# Editing a nanobody against a DUF1488 protein

The target is a DUF1488 family protein from Noviherbaspirillum, possibly a single domain of it: MGKIVLEPGLTEQGVRFSVEVDAVERECLILKSALAHLCKLQGFTMDFMNTYRACEARIHSVARRLAAAGNQDTPLVLSTACFN

The starting binder is a 122-residue nanobody: QVQLAESGGGLVQAGGSLRLSCAASGRTSSLITMGWFRQAPGKERDFVAGIILKYGPKYYADSVKGRFTITRDNYKNTLYLQMDSLKPEDTAVYYCKGVYLREDNIDISYVWGQGTLVTVSS

Here is the predicted structure of the unmutated complex.
Amino acid sequence: MGKIVLEPGLTEQGVRFSVEVDAVERECLILKSALAHLCKLQGFTMDFMNTYRACEARIHSVARRLAAAGNQDTPLVLSTACFN
Amino acid sequence: QVQLAESGGGLVQAGGSLRLSCAASGRTSSLITMGWFRQAPGKERDFVAGIILKYGPKYYADSVKGRFTITRDNYKNTLYLQMDSLKPEDTAVYYCKGVYLREDNIDISYVWGQGTLVTVSS
């Protein structure tokens, strides 16, 4: 089975990453606005990449849920609306 | 799910030092970040120092940089705040905050400790 591994990386739009769904890697993008939202809950300012790393498990769970719900986009985009 | 208990507050002379502790219990593996905040009488609760637990980056308010150090002991699930060169304006109730992932791995919650009073006299 082939596997596309995407190391998390900061882009102008947000952080690109991948999650595995049913043995298939999905390319994902969490928008800067969503990262800023997650950062507010922490109570102190963190840069985007550190926000991603801190919340990685949650971000991956949300991405997997969206993929399971039928989202076929490439990349699978996580906006603020995907959280809470 | 997660409980926090602060200790280490007290009365200290200006220029002195104090170390605060925040013991975490419960589902501590679900913690994402922890931090120290303080509230002086009649003021809002202000950020002091924070840490991302998994990777260790630390953050400080400008007013405490160079004087305060946040650390933690993963083995004991305890967050520390070493406060050096204390000033009367550091007088406040200090609170520990933890942000954690709920059991659904999607929702987050936060918890505050009860607070510990630090009084710095001139």
């Amino acid at each position: 089975m082939g596997k596309i591994v995407l190391e998390p990386g900061l882009t102008e739009q947000g952080v690109r990453f991948s999650v595995e769904v049913d043995a298939v890697e999905r390319e994902c993008l969490i928008l800067k606005s969503a990262l800023a939202h997650l950062c507010k809950l922490q109570g102190f300012t963190m840069d985007f990449m550190n926000t991603y790393r801190a919340c990685e498990a949650r971000i991956h769970s949300v991405a997997r849920r969206l993929a399971a719900a039928g989202n076929q986009d490439t990349p699978l985009v996580l906006s603020t609306a995907c959280f809470n | 799910q997660v409980q926090l208990a602060e200790s280490g507050g007290g009365l200290v002379q200006a220029g002195g030092s104090l170390r605060l502790s925040c013991a975490a219990s419960g589902r501590t593996s679900s913690l994402i970040t922890m931090g120290w905040f303080r509230q002086a009488p009649g003021k809002e609760r202000d950020f002091v120092a924070g840490i991302i637990l998994k990777y260790g980056p630390k953050y400080y308010a400008d007013s405490v940089k160079g004087r305060f150090t946040i650390t933690r002991d993963n083995y004991k699930n305890t967050l520390y705040l070493q406060m050096d060169s204390l000033k009367p304006e550091d007088t406040a109730v200090y609170y520990c905050k933890g942000v954690y992932l709920r059991e659904d791995n999607i929702d987050i919650s936060y918890v505050w400790g009860q607070g510990t009073l630090v009084t710095v006299s001139s």

Residues are numbered sequentially along each chain, with no antibody numbering scheme. The site on the target runs from a helix bearing Leu41 and Gln42, through a loop from Gly43 to Met46, to a helical stretch from Asn50 to Arg65.

The nanobody brings all three of its binding loops, or CDRs. CDR1 meets target Gln42, Phe44 and Ala54, CDR2 covers the surface around Met46 and Asn50, and CDR3 reaches from Leu41 to Arg65. The binder's framework residues Phe37 and Phe47 rest against the target loop.

Every structure and outcome here is a computed view of the interface, not a laboratory measurement. Each trial edits the best binder so far, called the reference, and is compared with it.

## Across the CDR loops

Problem 1. How do Tyr59Asn in CDR2 and Leu101Tyr in CDR3 together affect the bound state?

Solution. It is predicted to be greatly destabilised. In the reference, binder Tyr59 lies against target Phe44 and Met46 and hydrogen-bonds to Asn50, while binder Leu101 rests on target Arg58. The variant cannot be placed reliably on the target. Asparagine lacks tyrosine's broad ring, and tyrosine is bulkier than leucine, so either edit could be responsible. Neither is kept.

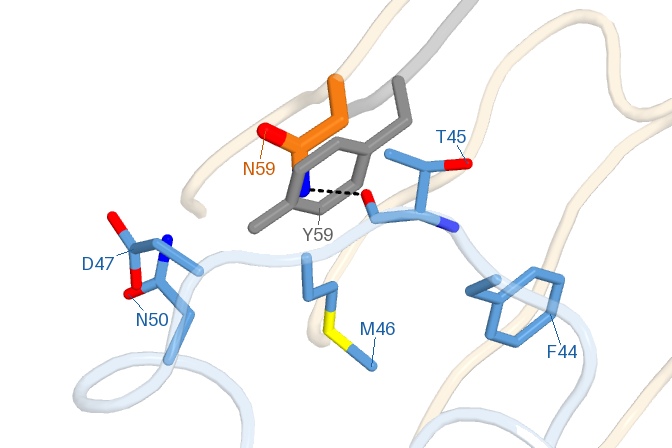
Binder edit Tyr59Asn, with the old side chain in gray, the new one in orange, and target Phe44, Thr45, Met46, Asp47 and Asn50 in blue. The close-ups each come from a single predicted structure, whose polar contacts are dashed; the text counts only contacts that most of the models share.

Problem 2. True or false: a variant with Ile52Leu and Tyr55Arg, both in CDR2, binds about as well as the reference?

Solution. False; it is predicted to bind far worse. Binder Ile52 sits among target Met46, Asn50 and Ala54, and binder Tyr55 leans on target Arg53 and hydrogen-bonds to Glu56. After the edits, no convincing complex emerges. Leucine's different branching may fit poorly, or the new arginine may be repelled by target Arg53, but the trial cannot separate these. The reference stands.

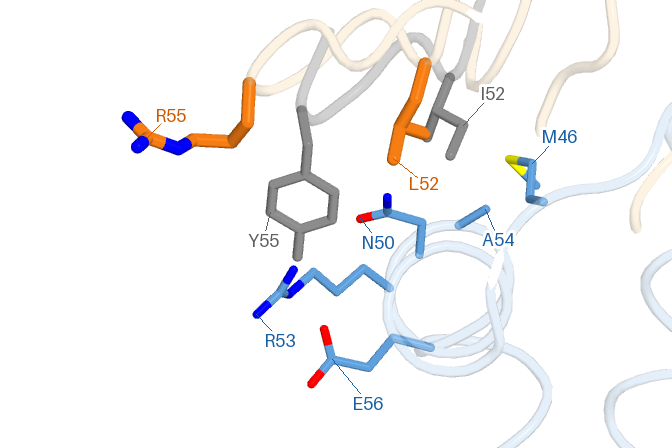
Binder edits Ile52Leu and Tyr55Arg, with target Met46, Asn50, Arg53, Ala54 and Glu56.

Problem 3. If the reference acquires Ile32Val in CDR1 and Tyr110Ile in CDR3, which way does binding move?

Solution. Upward, by prediction. Binder Val32 keeps isoleucine's contact with target Ala54. Binder Tyr110 has no consistent partner on the target, whereas Ile110 grazes Leu41. Elsewhere, binder Lys97 gains a hydrogen bond to the backbone of target Gln42. Removing the ring may let CDR3 settle closer, though neither edit can take sole credit. Both enter the new reference.

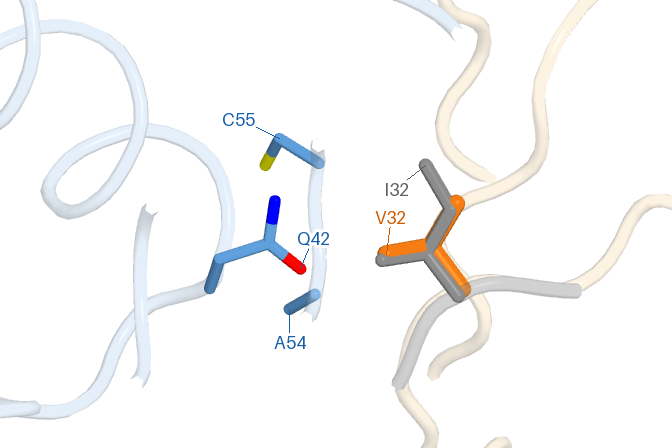
Binder edit Ile32Val, with target Gln42, Ala54 and Cys55.

Problem 4. Does pairing Tyr59Ser in CDR2 with Ile108Leu in CDR3 do anything to binding?

Solution. Yes, it sharply weakens predicted binding. In the reference, Tyr59 spans target Phe44, Met46 and Asn50, and binder Ile108 lies against target Leu41 and Arg58. The variant has no dependable placement to compare. Trading a ring for little serine is the more drastic change and the likelier cause, although this pair alone cannot show that. Both edits are dropped.

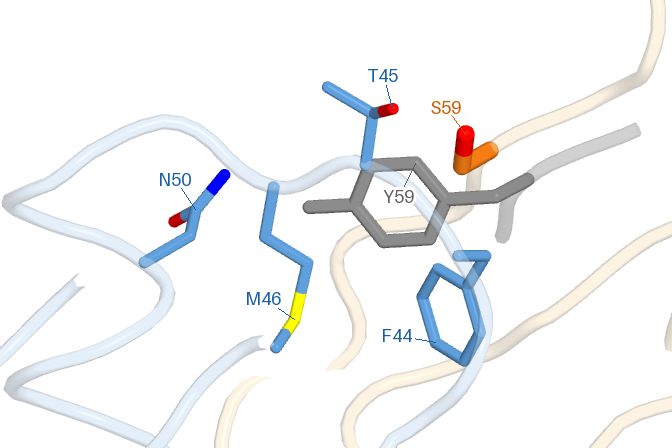
Binder edit Tyr59Ser, with target Phe44, Thr45, Met46 and Asn50.

## CDR2 and the base of CDR3

Problem 5. How would you characterise the impact of Tyr59Leu alone on the bound state?

Solution. The modelled bound state is destabilised. Binder Leu59 still touches target Phe44 and Met46, but it has no hydroxyl, and the hydrogen bond to Asn50 disappears. This suggests that tyrosine does two jobs, covering a nonpolar patch and reaching a polar partner. Leucine manages only the first, and the shorter asparagine and serine may manage neither. Tyr59 stays.

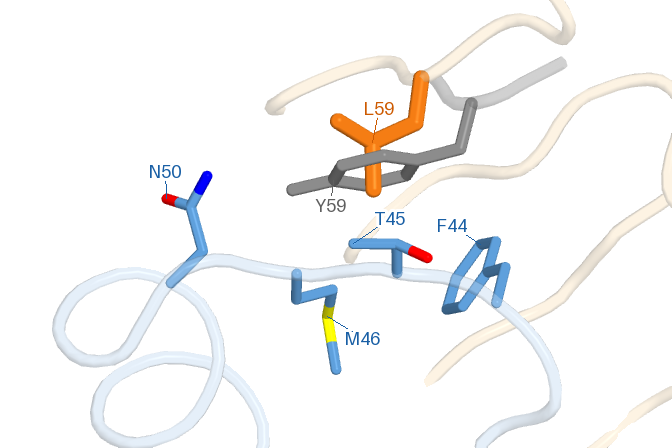
Binder edit Tyr59Leu, with target Phe44, Thr45, Met46 and Asn50.

Problem 6. Claim: the Tyr55Phe variant and the reference bind about equally. True or false?

Solution. True, the prediction puts them about level. In the current reference, binder Tyr55 rests on target Arg53 without its initial hydrogen bond to Glu56. Phe55 keeps the Arg53 contact and also meets target Asn50. The hydroxyl therefore looks dispensable here. With no clear gain, the edit is not adopted.

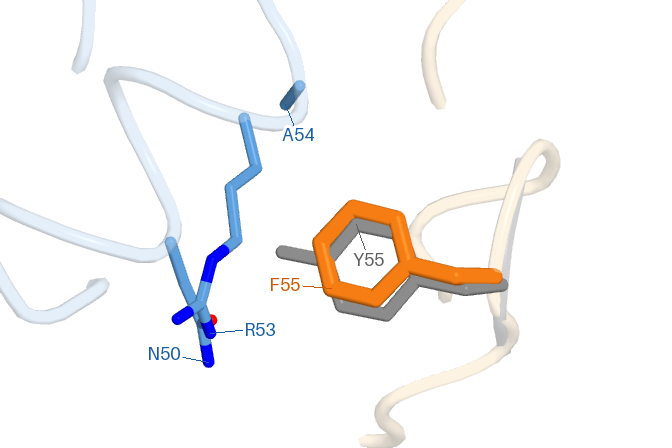
Binder edit Tyr55Phe, with target Asn50, Arg53 and Ala54.

Problem 7. Suppose the reference takes on Lys97Leu, at the base of CDR3. Where does binding go?

Solution. Steeply downward, the prediction says. Binder Lys97 donates hydrogen bonds to the backbone of target Leu41 and Gln42, where a helix ends. Carbonyl oxygens left exposed at a helix end are natural partners for a positively charged amine. Leucine's side chain cannot bond to them, which may explain why the variant finds no reliable position. Lys97 is retained.

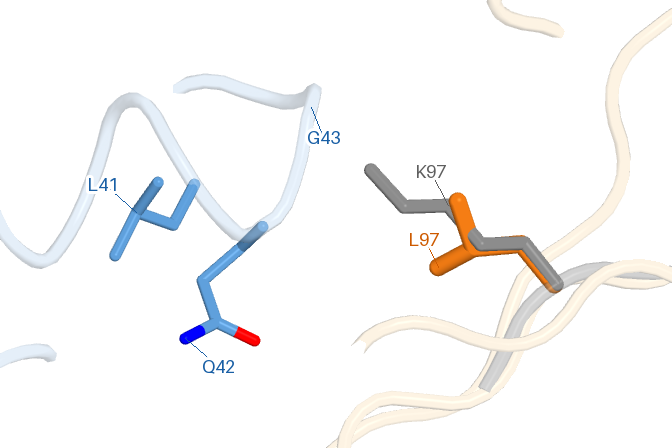
Binder edit Lys97Leu, laid onto the reference's pose, with target Leu41, Gln42 and Gly43.

Problem 8. Do Gly50Gln and Tyr55Trp, both in CDR2, change binding at all?

Solution. Yes, they are predicted to weaken it greatly. Binder Gly50 just brushes target Phe44, and binder Tyr55 lies on target Arg53. With both enlarged, no trustworthy arrangement appears. There may be no room for glutamine near the target loop, or tryptophan may be too wide for its place. The cause is unresolved, and the reference is unchanged.

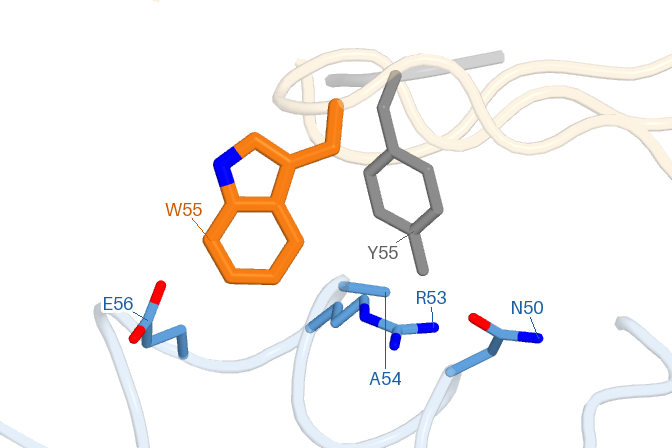
Binder edit Tyr55Trp, with target Asn50, Arg53, Ala54 and Glu56.

Problem 9. What does Ile51Val in CDR2 do to the bound state?

Solution. The computed bound state is about as stable as before. Either side chain makes only glancing contact with target Phe44, so trimming a carbon probably removes little from the interface. A salt bridge between binder Lys54 and target Glu56 is lost at no evident cost. The reference keeps Ile51.

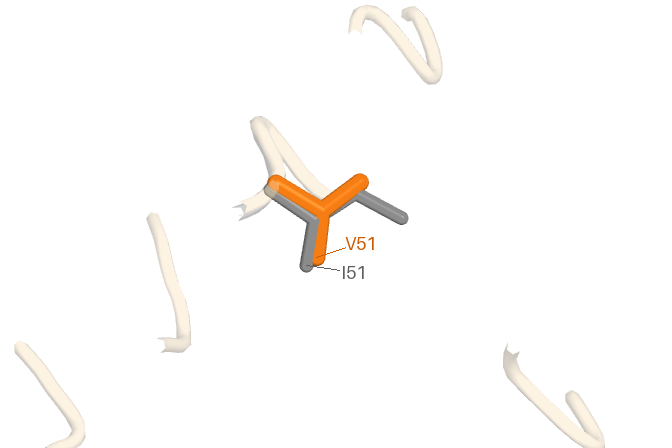
Binder edit Ile51Val, with no target residue close enough to be drawn.

## CDR3 and the target helices

Problem 10. True or false: the Ile110Phe variant and the reference bind about equally?

Solution. False; the variant is expected to bind worse. Binder Ile110 lightly touches target Leu41, but Phe110 holds no steady contact. Binder Lys97 also loses its bond to the target Gln42 backbone, binder Ile106 leaves target Val62, and binder Lys54 loses its bridge to target Glu56. A ring here may nudge CDR3 out of place, which would also fit the original Tyr110. Ile110 stays.

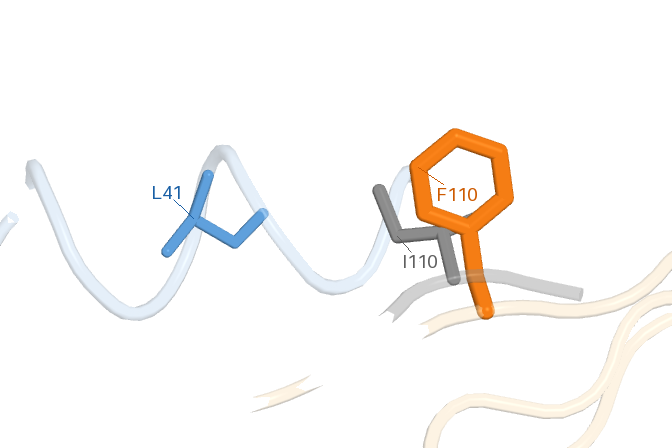
Binder edit Ile110Phe, with target Leu41.

Problem 11. If Asn105Asp is added to the reference, in which direction does binding move?

Solution. Probably nowhere; predicted binding stays flat. Binder residue 105 hydrogen-bonds to target Ser61 through its backbone, and aspartate does so just as asparagine does. That is presumably why the added charge matters little. The edit is not carried forward.

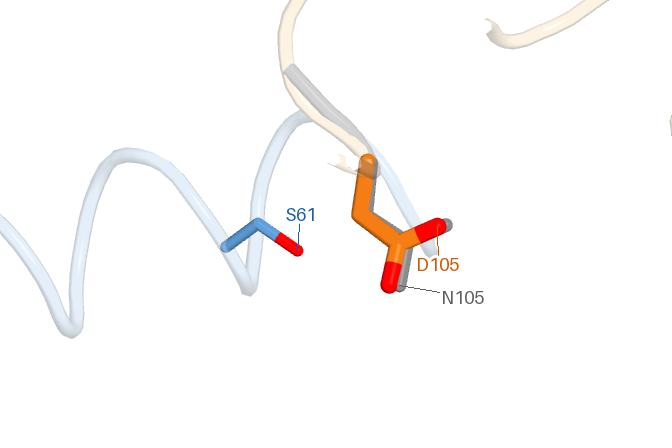
Binder edit Asn105Asp, with target Ser61.

Problem 12. Does Ile106Met make any difference to binding?

Solution. Yes, it strengthens predicted binding. Binder Ile106 lies along target Ser61, Val62 and Arg65, with a backbone hydrogen bond to Arg58. The unbranched, more flexible Met106 instead settles on target Ala57 and Ser61.

Its neighbours shift too. The backbone of binder Asn105 switches its bond from target Ser61 to Arg58, and binder Asp107 forms a salt bridge with that arginine. Meanwhile binder Leu101 leaves Arg58, and binder Lys54 parts from target Glu56. The gain plausibly comes from better polar pairing around Arg58. Met106 joins the reference.

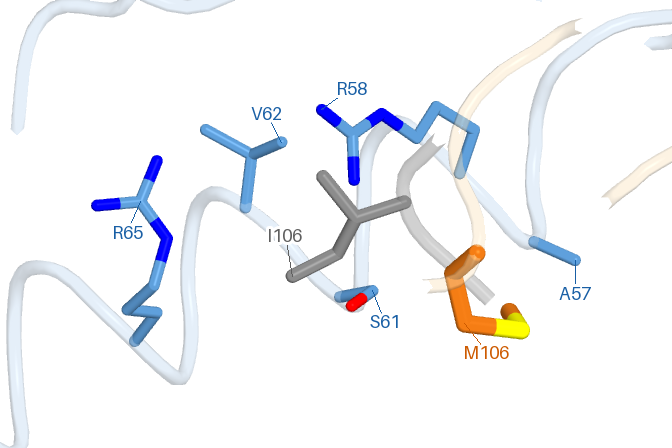
Binder edit Ile106Met, with target Ala57, Arg58, Ser61, Val62 and Arg65.

Problem 13. How does Ile108Leu, on its own, affect the bound state?

Solution. The modelled bound state is stabilised. Binder Leu108 keeps isoleucine's contacts with target Leu41 and Arg58 and also reaches Cys55. Binder Leu101 and Asp107 now press against target Arg58, and binder Ile110 closes onto target Leu41. Leucine branches farther from the backbone, which may suit the space between these helices.

The edit is kept. It also points to Tyr59Ser as the trouble in trial 4, although the reference in that trial lacks Met106.

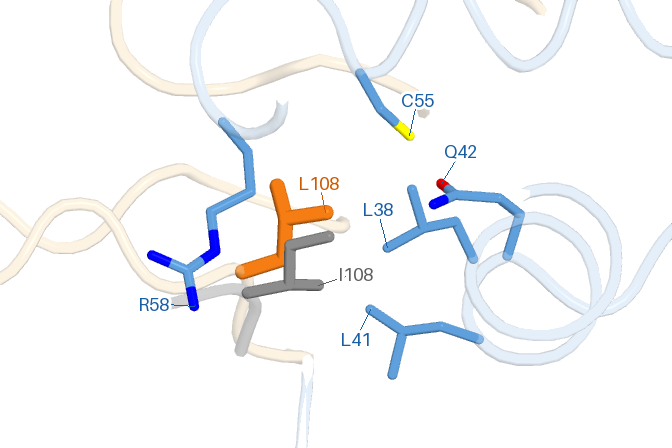
Binder edit Ile108Leu, with target Leu38, Leu41, Gln42, Cys55 and Arg58.

## Facing target Phe44, Leu41 and Glu56

Problem 14. Claim: a variant with Gly50Lys in CDR2 binds about as well as the reference. True or false?

Solution. False; predicted binding is far worse. Binder Gly50 skims target Phe44, whereas the lysine variant cannot be positioned with confidence. Together with the glutamine in trial 8, this suggests that a long side chain here crowds the target loop. A residue with little contact may matter for the space it leaves. Gly50 remains.

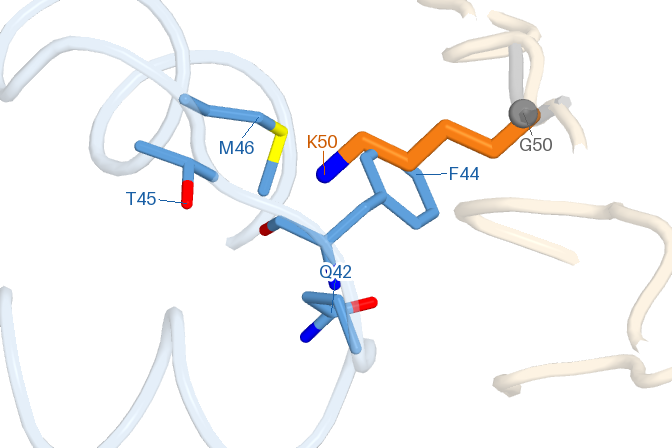
Binder edit Gly50Lys, laid onto the reference's pose, with target Gln42, Phe44, Thr45 and Met46.

Problem 15. Imagine the reference with Ile110Val in CDR3. Which way does binding go?

Solution. It is expected to stay about level. Binder Val110 sits against target Leu41 as Ile110 does, so a compact, branched nonpolar side chain seems sufficient. The reference keeps isoleucine.

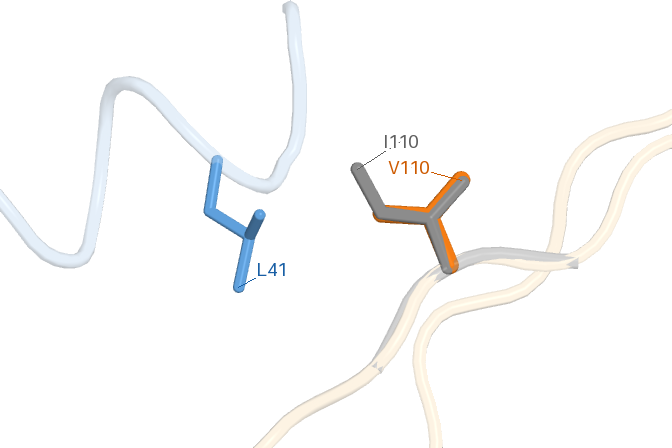
Binder edit Ile110Val, with target Leu41.

Problem 16. Does Lys54Arg in CDR2 do anything to binding?

Solution. Not really; it is predicted to be neutral. In this reference, binder Lys54 scarcely reaches target Glu56, and Arg54 does no more. Exchanging one positive charge for another at so loose a contact appears to change little. The edit is left out.

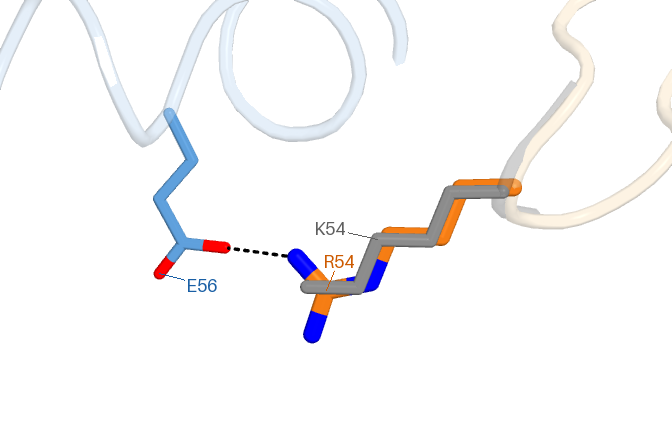
Binder edit Lys54Arg, with target Glu56.

## The whole interface

The best design comes from trial 13 and carries Ile32Val, Ile106Met, Ile108Leu and Tyr110Ile. Its interface is modelled with confidence, and it is predicted to bind far better than the starting nanobody.

Its sequence is: QVQLAESGGGLVQAGGSLRLSCAASGRTSSLVTMGWFRQAPGKERDFVAGIILKYGPKYYADSVKGRFTITRDNYKNTLYLQMDSLKPEDTAVYYCKGVYLREDNMDLSIVWGQGTLVTVSS

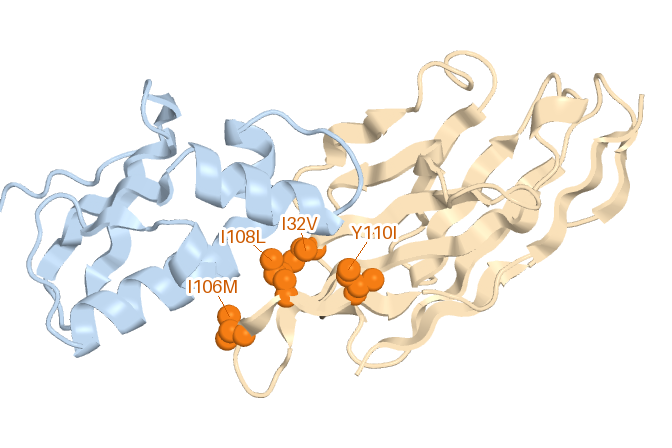
The final complex, with the target in pale blue, the binder in pale orange, and side chains that differ from the start as orange spheres.

Around the target loop, the predictions favor tyrosine at binder position 59, with its ring on target Phe44 and Met46 and its hydroxyl toward Asn50. They also favor glycine at binder position 50, and lysine at 97 to bond with the backbone of target Leu41 and Gln42. Binder Thr33, Phe37, Phe47, Ile52 and Val99 support this region, though no trial tests them individually.

Along the helices, the predictions favor nonpolar side chains of particular shapes in the binder: methionine at 106 against target Ala57, leucine at 108 among target Leu41, Cys55 and Arg58, and isoleucine or valine at 110 beside target Leu41. Binder Asp107 supplies a negative charge for target Arg58. Conservative edits at binder positions 51, 54, 55 and 105 are tolerated without clear benefit.

The edits to avoid, by these predictions, are those that replace the binder's Tyr59 with something smaller, remove the amine at 97, add a long side chain at 50, or put an aromatic ring at 110.